# Editing a nanobody against Tremellales acylphosphatase

The target is acylphosphatase from Tremellales.

Target sequence: MRSTICKMAQDIIQFKVSGAVQGVNFRYHTQKEAQKLGLRGHCYNHSDSSVQGVAAGSSEKVEQFRKWLEKGPSSAEVHNVELIKELRNASEADVEKAVGTSSGFEVRR

Starting nanobody, numbered sequentially rather than by an antibody scheme: QLQLVESGGGLVQAGGSMRLSCAASRNISKMTIGWHRQAPGKQRELVAKISGKLTTYADSVKGRFTISRDNTKNTVYLQMNSLKVEDTAVYYCAASRTGSSPDYWGQGTQVTVSS

Co-folded model of the target and the binder:
């Protein structure tokens, strides 16, 4: 990789997906989609029956991921996607704070 | 031309709940719909918006307010719970075709929260 290549912008979202989304492999499918898009982050089941998480990557890929979350896998029924937080053109420090040292996308809990 | 009509405002005691409705004159399922509010002497601020199934909220209302949409009725709702005196304002419904600045505004509905 040549050092003269333009710096790629990173976007970060913190998301909450509500609906019939627990117990239907939603987290697994979310991980697979995030991995396909090259995103870092994680997702987990929350006690309020939502699936929540954080994703970071290029603006284009984060946008594609957001649109996927509105639909989800066929086994789920997505009612709502809340963007709890969104940071565009994040610094590397902001990305590291949001997703830690993880190089991929994890399912937690 | 799209027309937006707000309803549901009024007087409510602090800690109470209220639901606002925004009825659209035609289909709004492809638009971004937002609730804004303006308190006396303050600038109008975004409270909540919905685009498709995607929602966002101002920090001051997170956990207390919920925006939702019923596309069969061309109506967007704002459920307001745990109301505070600071929530007193005129609430406006707004619609955007692109998701950026609103293209259409309703005439507003007054919400007054008494202590």
């Amino acid at each position: 990789m040549r050092s003269t290549i333009c710096k790629m912008a990173q976007d970060i979202i913190q998301f909450k997906v509500s609906g019939a989304v627990q117990g239907v492999n939603f987290r697994y499918h979310t991980q697979k989609e995030a991995q396909k898009l090259g995103l870092r982050g994680h997702c987990y089941n929350h006690s309020d029956s939502s699936v929540q998480g954080v994703a970071a990557g290029s603006s284009e890929k984060v946008e594609q991921f957001r649109k996927w979350l509105e639909k989800g896998p066929s086994s789920a029924e997505v009612h709502n996607v809340e963007l709890i937080k969104e940071l565009r053109n994040a610094s590397e420090a902001d990305v590291e704070k949001a997703v830690g040292t993880s190089s991929g996308f994890e399912v937690r809990r | 031309q799209l027309q937006l009509v707000e309803s549901g405002g009024g007087l409510v005691q602090a800690g109470g709940s209220m639901r606002l409705s925004c009825a659209a004159s035609r289909n709004i399922s492809k638009m971004t719909i937002g609730w804004h509010r303006q308190a006396p002497g303050k600038q109008r601020e975004l409270v909540a918006k919905i685009s498709g199934k995607l929602t966002t909220y101002a920090d001051s209302v997170k956990g207390r307010f919920t925006i939702s949409r019923d596309n069969t009725k061309n109506t967007v709702y704002l459920q307001m719970n745990s109301l505070k005196v600071e929530d007193t304002a005129v609430y406006y419904c707004a619609a955007s075709r692109t998701g950026s600045s609103p293209d259409y505004w309703g005439q507003g509905t007054q919400v007054t929260v008494s202590s």

All structures and binding changes here come from computation, not from measurement.

## CDR2 along the target strand

Step 1 makes the nanobody CDR2 edits L54Y and Y57R, and computed binding goes down sharply. In the starting design, L54 rests against target V81 and L83, and Y57 against target E82. The variant has no reliable placement, so neither the added bulk nor the new charge can be singled out.

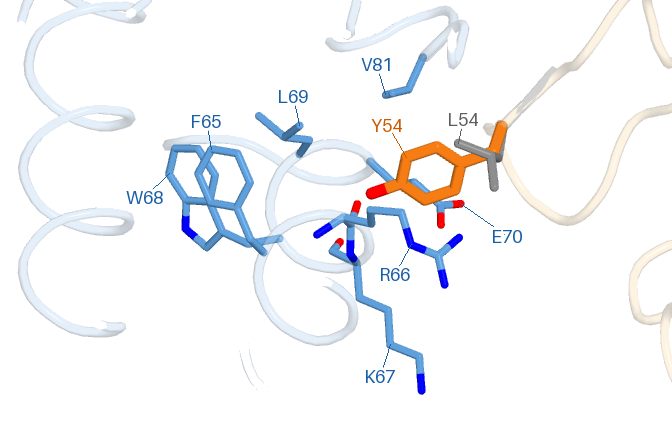
L54Y overlaid on the earlier pose near target R66, E70 and V81, with the old side chain gray, the new one orange and target residues blue. Only one of the repeated predictions is pictured each time, with dashes for its possible hydrogen bonds; a bond that most other predictions lack is treated as absent in the text.

Step 2 tries K53E, L54Y and T55N on the starting design, and the modelled interaction gets much weaker. Binder K53 and T55 originally pair with the target backbone at V81 and L83, and K53 lies against target E70. A glutamate there might be repelled, but the variant has no dependable pose to show it.

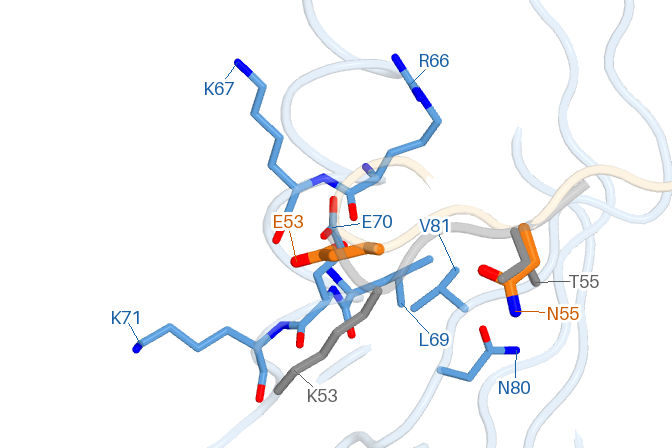
K53E and T55N overlaid on the earlier pose beside target E70, N80 and V81.

Step 3, K53D with L54W, is predicted to destabilize the complex greatly. Again an acid replaces the lysine beside target E70, and a large ring replaces the leucine on target V81 and L83. Either could explain why no clear binding mode emerges. The starting design remains the running best.

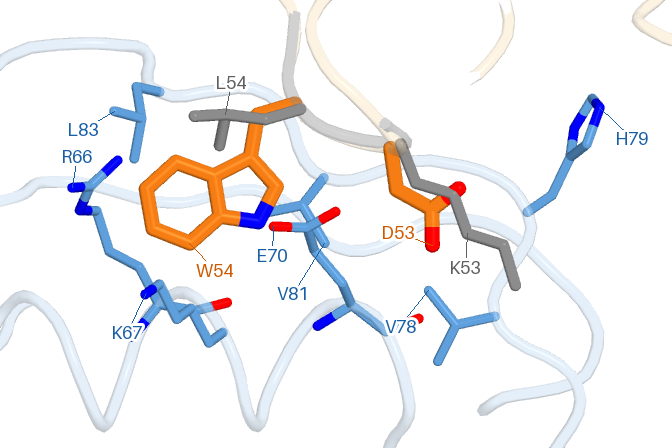
K53D and L54W overlaid on the earlier pose near target E70, V78, V81 and L83.

## The interface rim and CDR3

Step 4 combines S51Q and T56S in CDR2 with S101K in CDR3, and computed binding goes up. Binder position 51 only grazes target E70 before and after, S56 touches target L83 less than threonine does, and position 101 has no lasting contact. These contacts do not explain the gain. All three edits enter the running best.

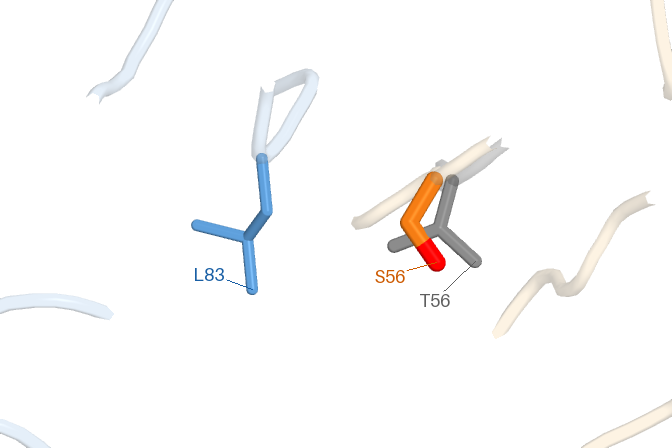
T56S beside target L83.

Step 5 makes Q51E and the reversion K101S, leaving computed binding essentially unchanged. Binder E51 skims target E70 just as glutamine does, and position 101 still has no steady partner. Both seem too peripheral here for charge to matter much, and neither edit is kept.

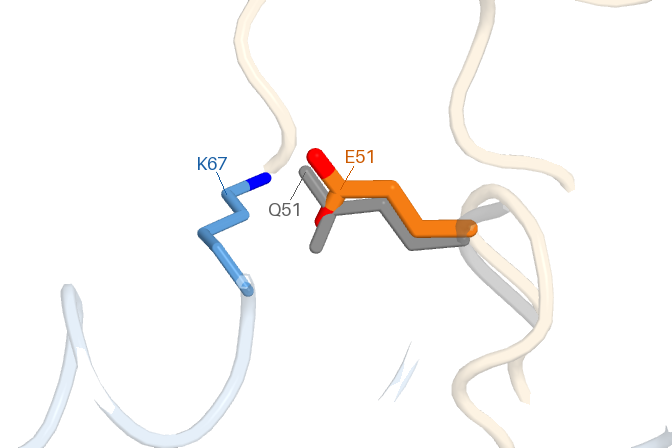
Q51E near target K67.

## Binder position 53 and its neighbours

With K53T and Y57N in step 6, the modelled interaction gets far weaker. In the running best, binder K53 hydrogen-bonds through its backbone to target E70, N80 and V81, while its side chain reaches the backbone of target V78. Threonine is probably too short for that reach, and asparagine offers target E82 less surface than tyrosine. The variant cannot be placed reliably, so both explanations remain inferences.

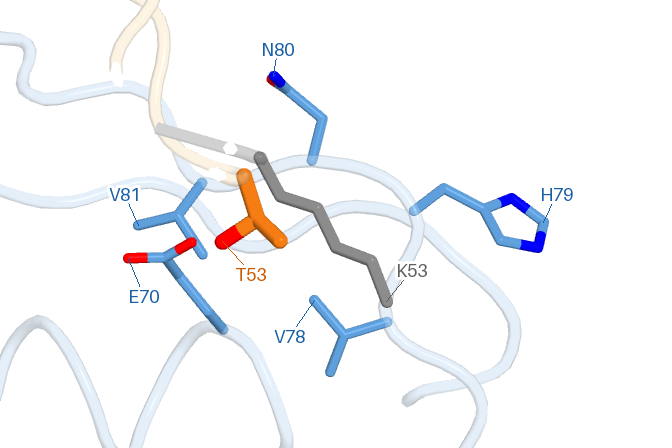
K53T overlaid on the earlier pose among target E70, V78, N80 and V81.

Step 7 introduces K53R, L54H and S56G, and computed binding drops steeply. No convincing pose remains, although arginine preserves the positive charge. Its broader tip may fit poorly near target V78, histidine may not suit target V81 and L83, or glycine may loosen the binder backbone.

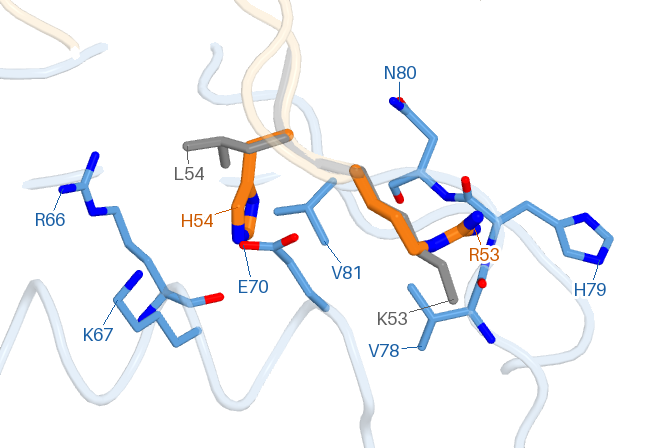
K53R and L54H overlaid on the earlier pose near target R66, E70, V78 and V81.

Step 8 tests K53W alone, which is predicted to destabilize the complex. The nanobody adopts another pose, with W53 against a target patch that includes I12, I13, Q14, L87 and A98, and its backbone bonded to target D94. This broad packing apparently does not make up for the lysine's hydrogen bonds at the original site.

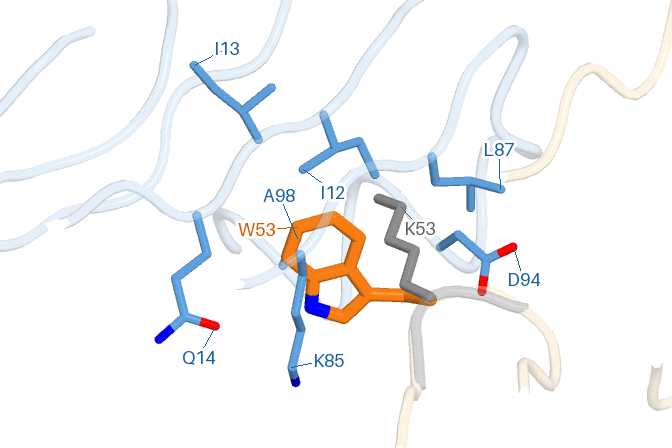
K53W near target I12, Q14, L87 and D94, with the old binder laid onto the new pose.

Step 9 pairs K53W with T55S, and the modelled interaction is weaker than in the running best. The pose shifts again, putting W53 on much the same patch. Binder S55 bonds to target K85 in place of threonine's links to target N80, V81 and L83. Since K53W alone also moves the binder, this says little about serine. The step 4 design stays the running best.

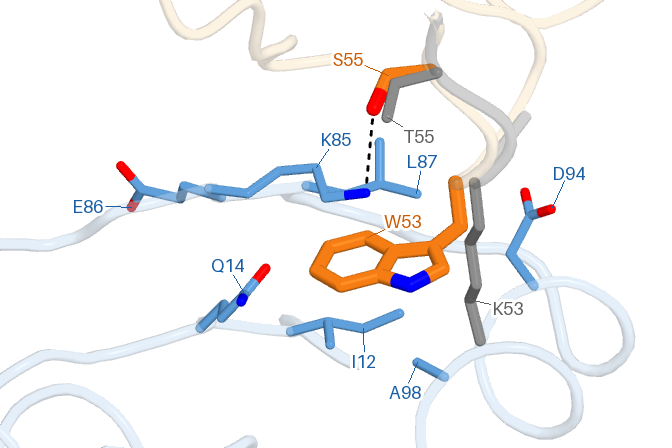
K53W and T55S near target I12, K85, E86 and D94, with the old binder laid onto the new pose.

## Between the target helix and strand

Step 10 makes the single edit L54T, and computed binding goes up. Threonine keeps leucine's contacts with target V81 and L83 on the strand. It also lies against R66 on the target helix, hydrogen-bonds to R66 and E70, and bonds to E70 through its backbone. The likely advantage is its mixed character, with a methyl for the nonpolar strand residues and a hydroxyl for the charged helix residues. L54T joins the running best.

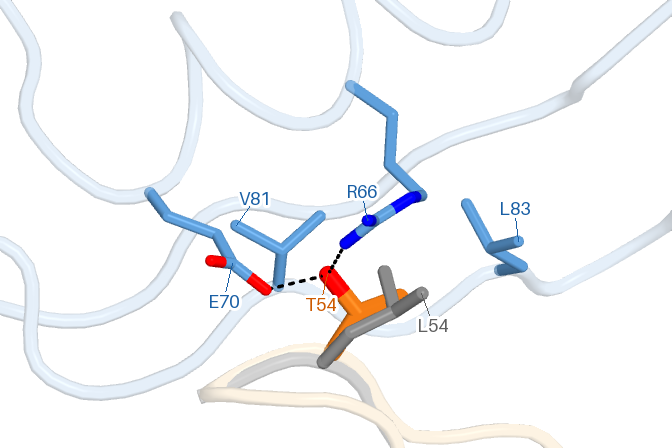
L54T among target R66, E70, V81 and L83.

In step 11, T55I makes the modelled interaction much weaker. Binder T55 hydrogen-bonds to target N80 while its backbone pairs with target V81 and L83. Isoleucine is similarly branched but larger and lacks the hydroxyl, which may be why the variant finds no trustworthy pose.

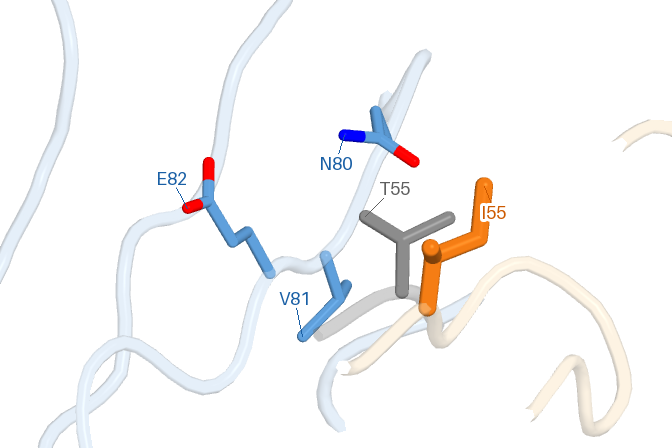
T55I beside target N80, V81 and E82.

Step 12 brings K49I and S56F into CDR2, and computed binding goes down heavily. Binder K49 only brushes target E86, as S56 does target L83, so lost contacts hardly explain the result. Crowding by the ring or loss of a positive charge is possible, but the variant's placement is uncertain.

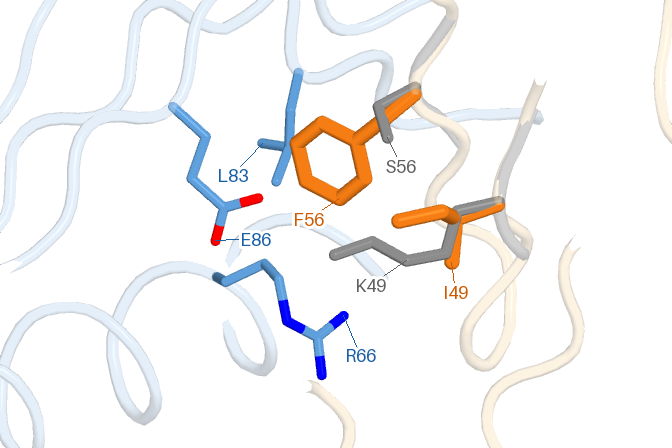
K49I and S56F overlaid on the earlier pose near target R66, L83 and E86.

Step 13 combines Q51E, T54M and T55V, which together are predicted to destabilize the complex. Binder M54 still packs between helix and strand but loses the side-chain hydrogen bonds to target R66 and E70. Binder V55 keeps the backbone pairing and touches target E82, but has no bond to target N80. Position 51 leaves target R66 for faint contact with K67 and E70, while binder K53 gains packing against target V78 and loses its backbone bonds to E70 and N80. The missing hydroxyls are a plausible cause, though no edit is isolated. The step 10 design remains the running best.

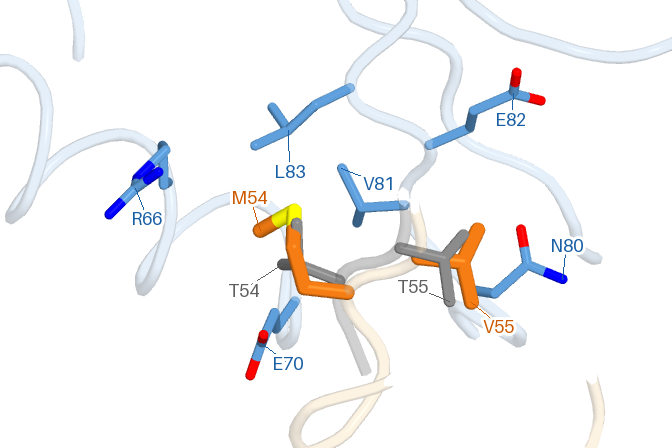
T54M and T55V beside target R66, E70, N80, V81 and L83.

Step 14 makes Q51E with the CDR3 edit D103S, and the modelled interaction gets stronger. Where binder Q51 leans on target R66, E51 forms a salt bridge with it, despite the like charge of target E63 nearby. That bridge is absent in steps 5 and 13, which both lack T54, so T54 may help align the pair. Binder position 103 has no persistent contact either way, but a contribution from D103S cannot be excluded. Both edits are carried forward.

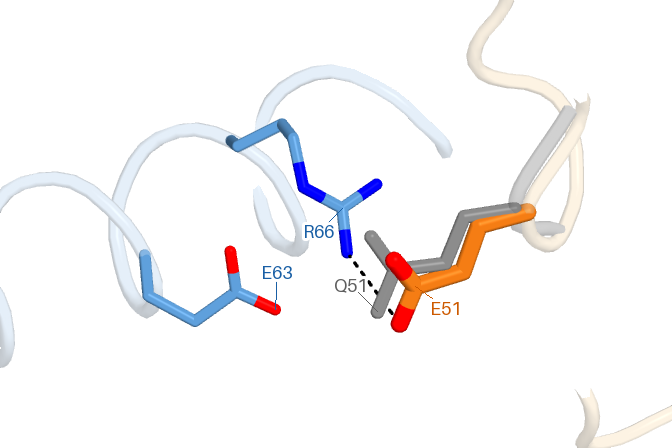
Q51E beside target E63 and R66.

## Around target N80

Step 15, K53Y with T55H, sends computed binding far down. Rings replace both the lysine that reaches target V78 and the threonine that bonds to target N80. They may obstruct the close backbone pairing, although no credible pose is available to check this.

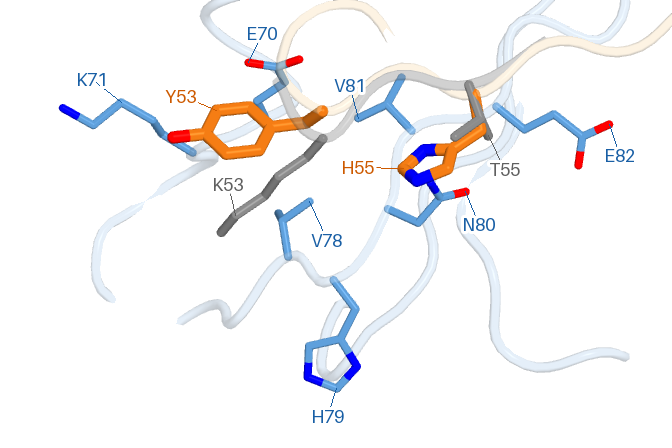
K53Y and T55H overlaid on the earlier pose near target E70, V78, N80 and V81.

Step 16 makes T55M alone and is predicted to destabilize the complex severely. The backbone pairing with target V81 and L83 survives, but methionine merely rests against target N80 where threonine hydrogen-bonds. Together with T55I, this suggests that the position needs a compact polar side chain. The edit is dropped.

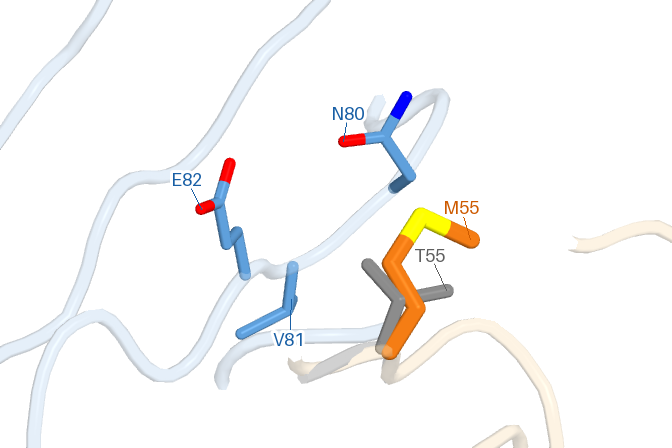
T55M beside target N80, V81 and E82.

## The whole interface

The best design overall comes from step 14 and carries S51E, L54T, T56S, S101K and D103S relative to the start. Its modelled interaction is far stronger than the starting design's, and its interface is predicted with moderate confidence.

Final sequence: QLQLVESGGGLVQAGGSMRLSCAASRNISKMTIGWHRQAPGKQRELVAKIEGKTTSYADSVKGRFTISRDNTKNTVYLQMNSLKVEDTAVYYCAASRTGSKPSYWGQGTQVTVSS

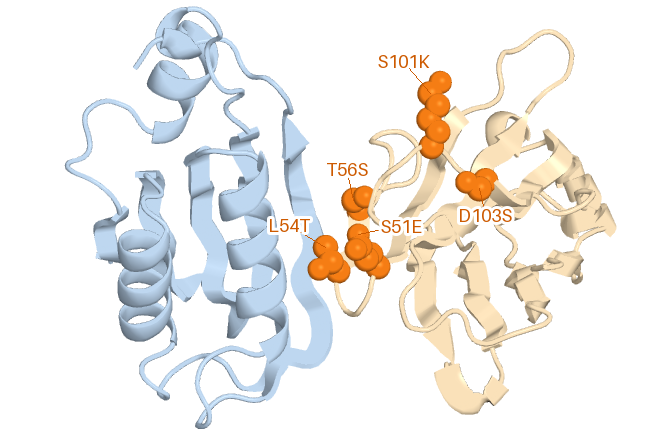
The final complex, with the target pale blue, the binder pale orange and side chains that differ from the start as orange spheres.

The predictions favor a binder whose CDR2 backbone pairs with the target strand at V81 and L83 while polar side chains engage the surroundings. Positions 53 to 55 carry the interface. They do best with lysine at 53 reaching the backbone of target V78, threonine at 54 linking the strand to target R66 and E70, and threonine at 55 bonding to target N80. With these in place, glutamate at 51 can pair with target R66. Binder Y57 against target E82 and framework K62 bonded to the backbone of target I84 complete the site, though neither is tested alone.

The predictions disfavor larger nonpolar residues at 55 and tryptophan at 53. Other replacements at 53 and 57, and rings at 54 or 56, also look risky, but that evidence comes only from combined edits. At this site, the predictions favor well-placed hydrogen bonds over added hydrophobic bulk.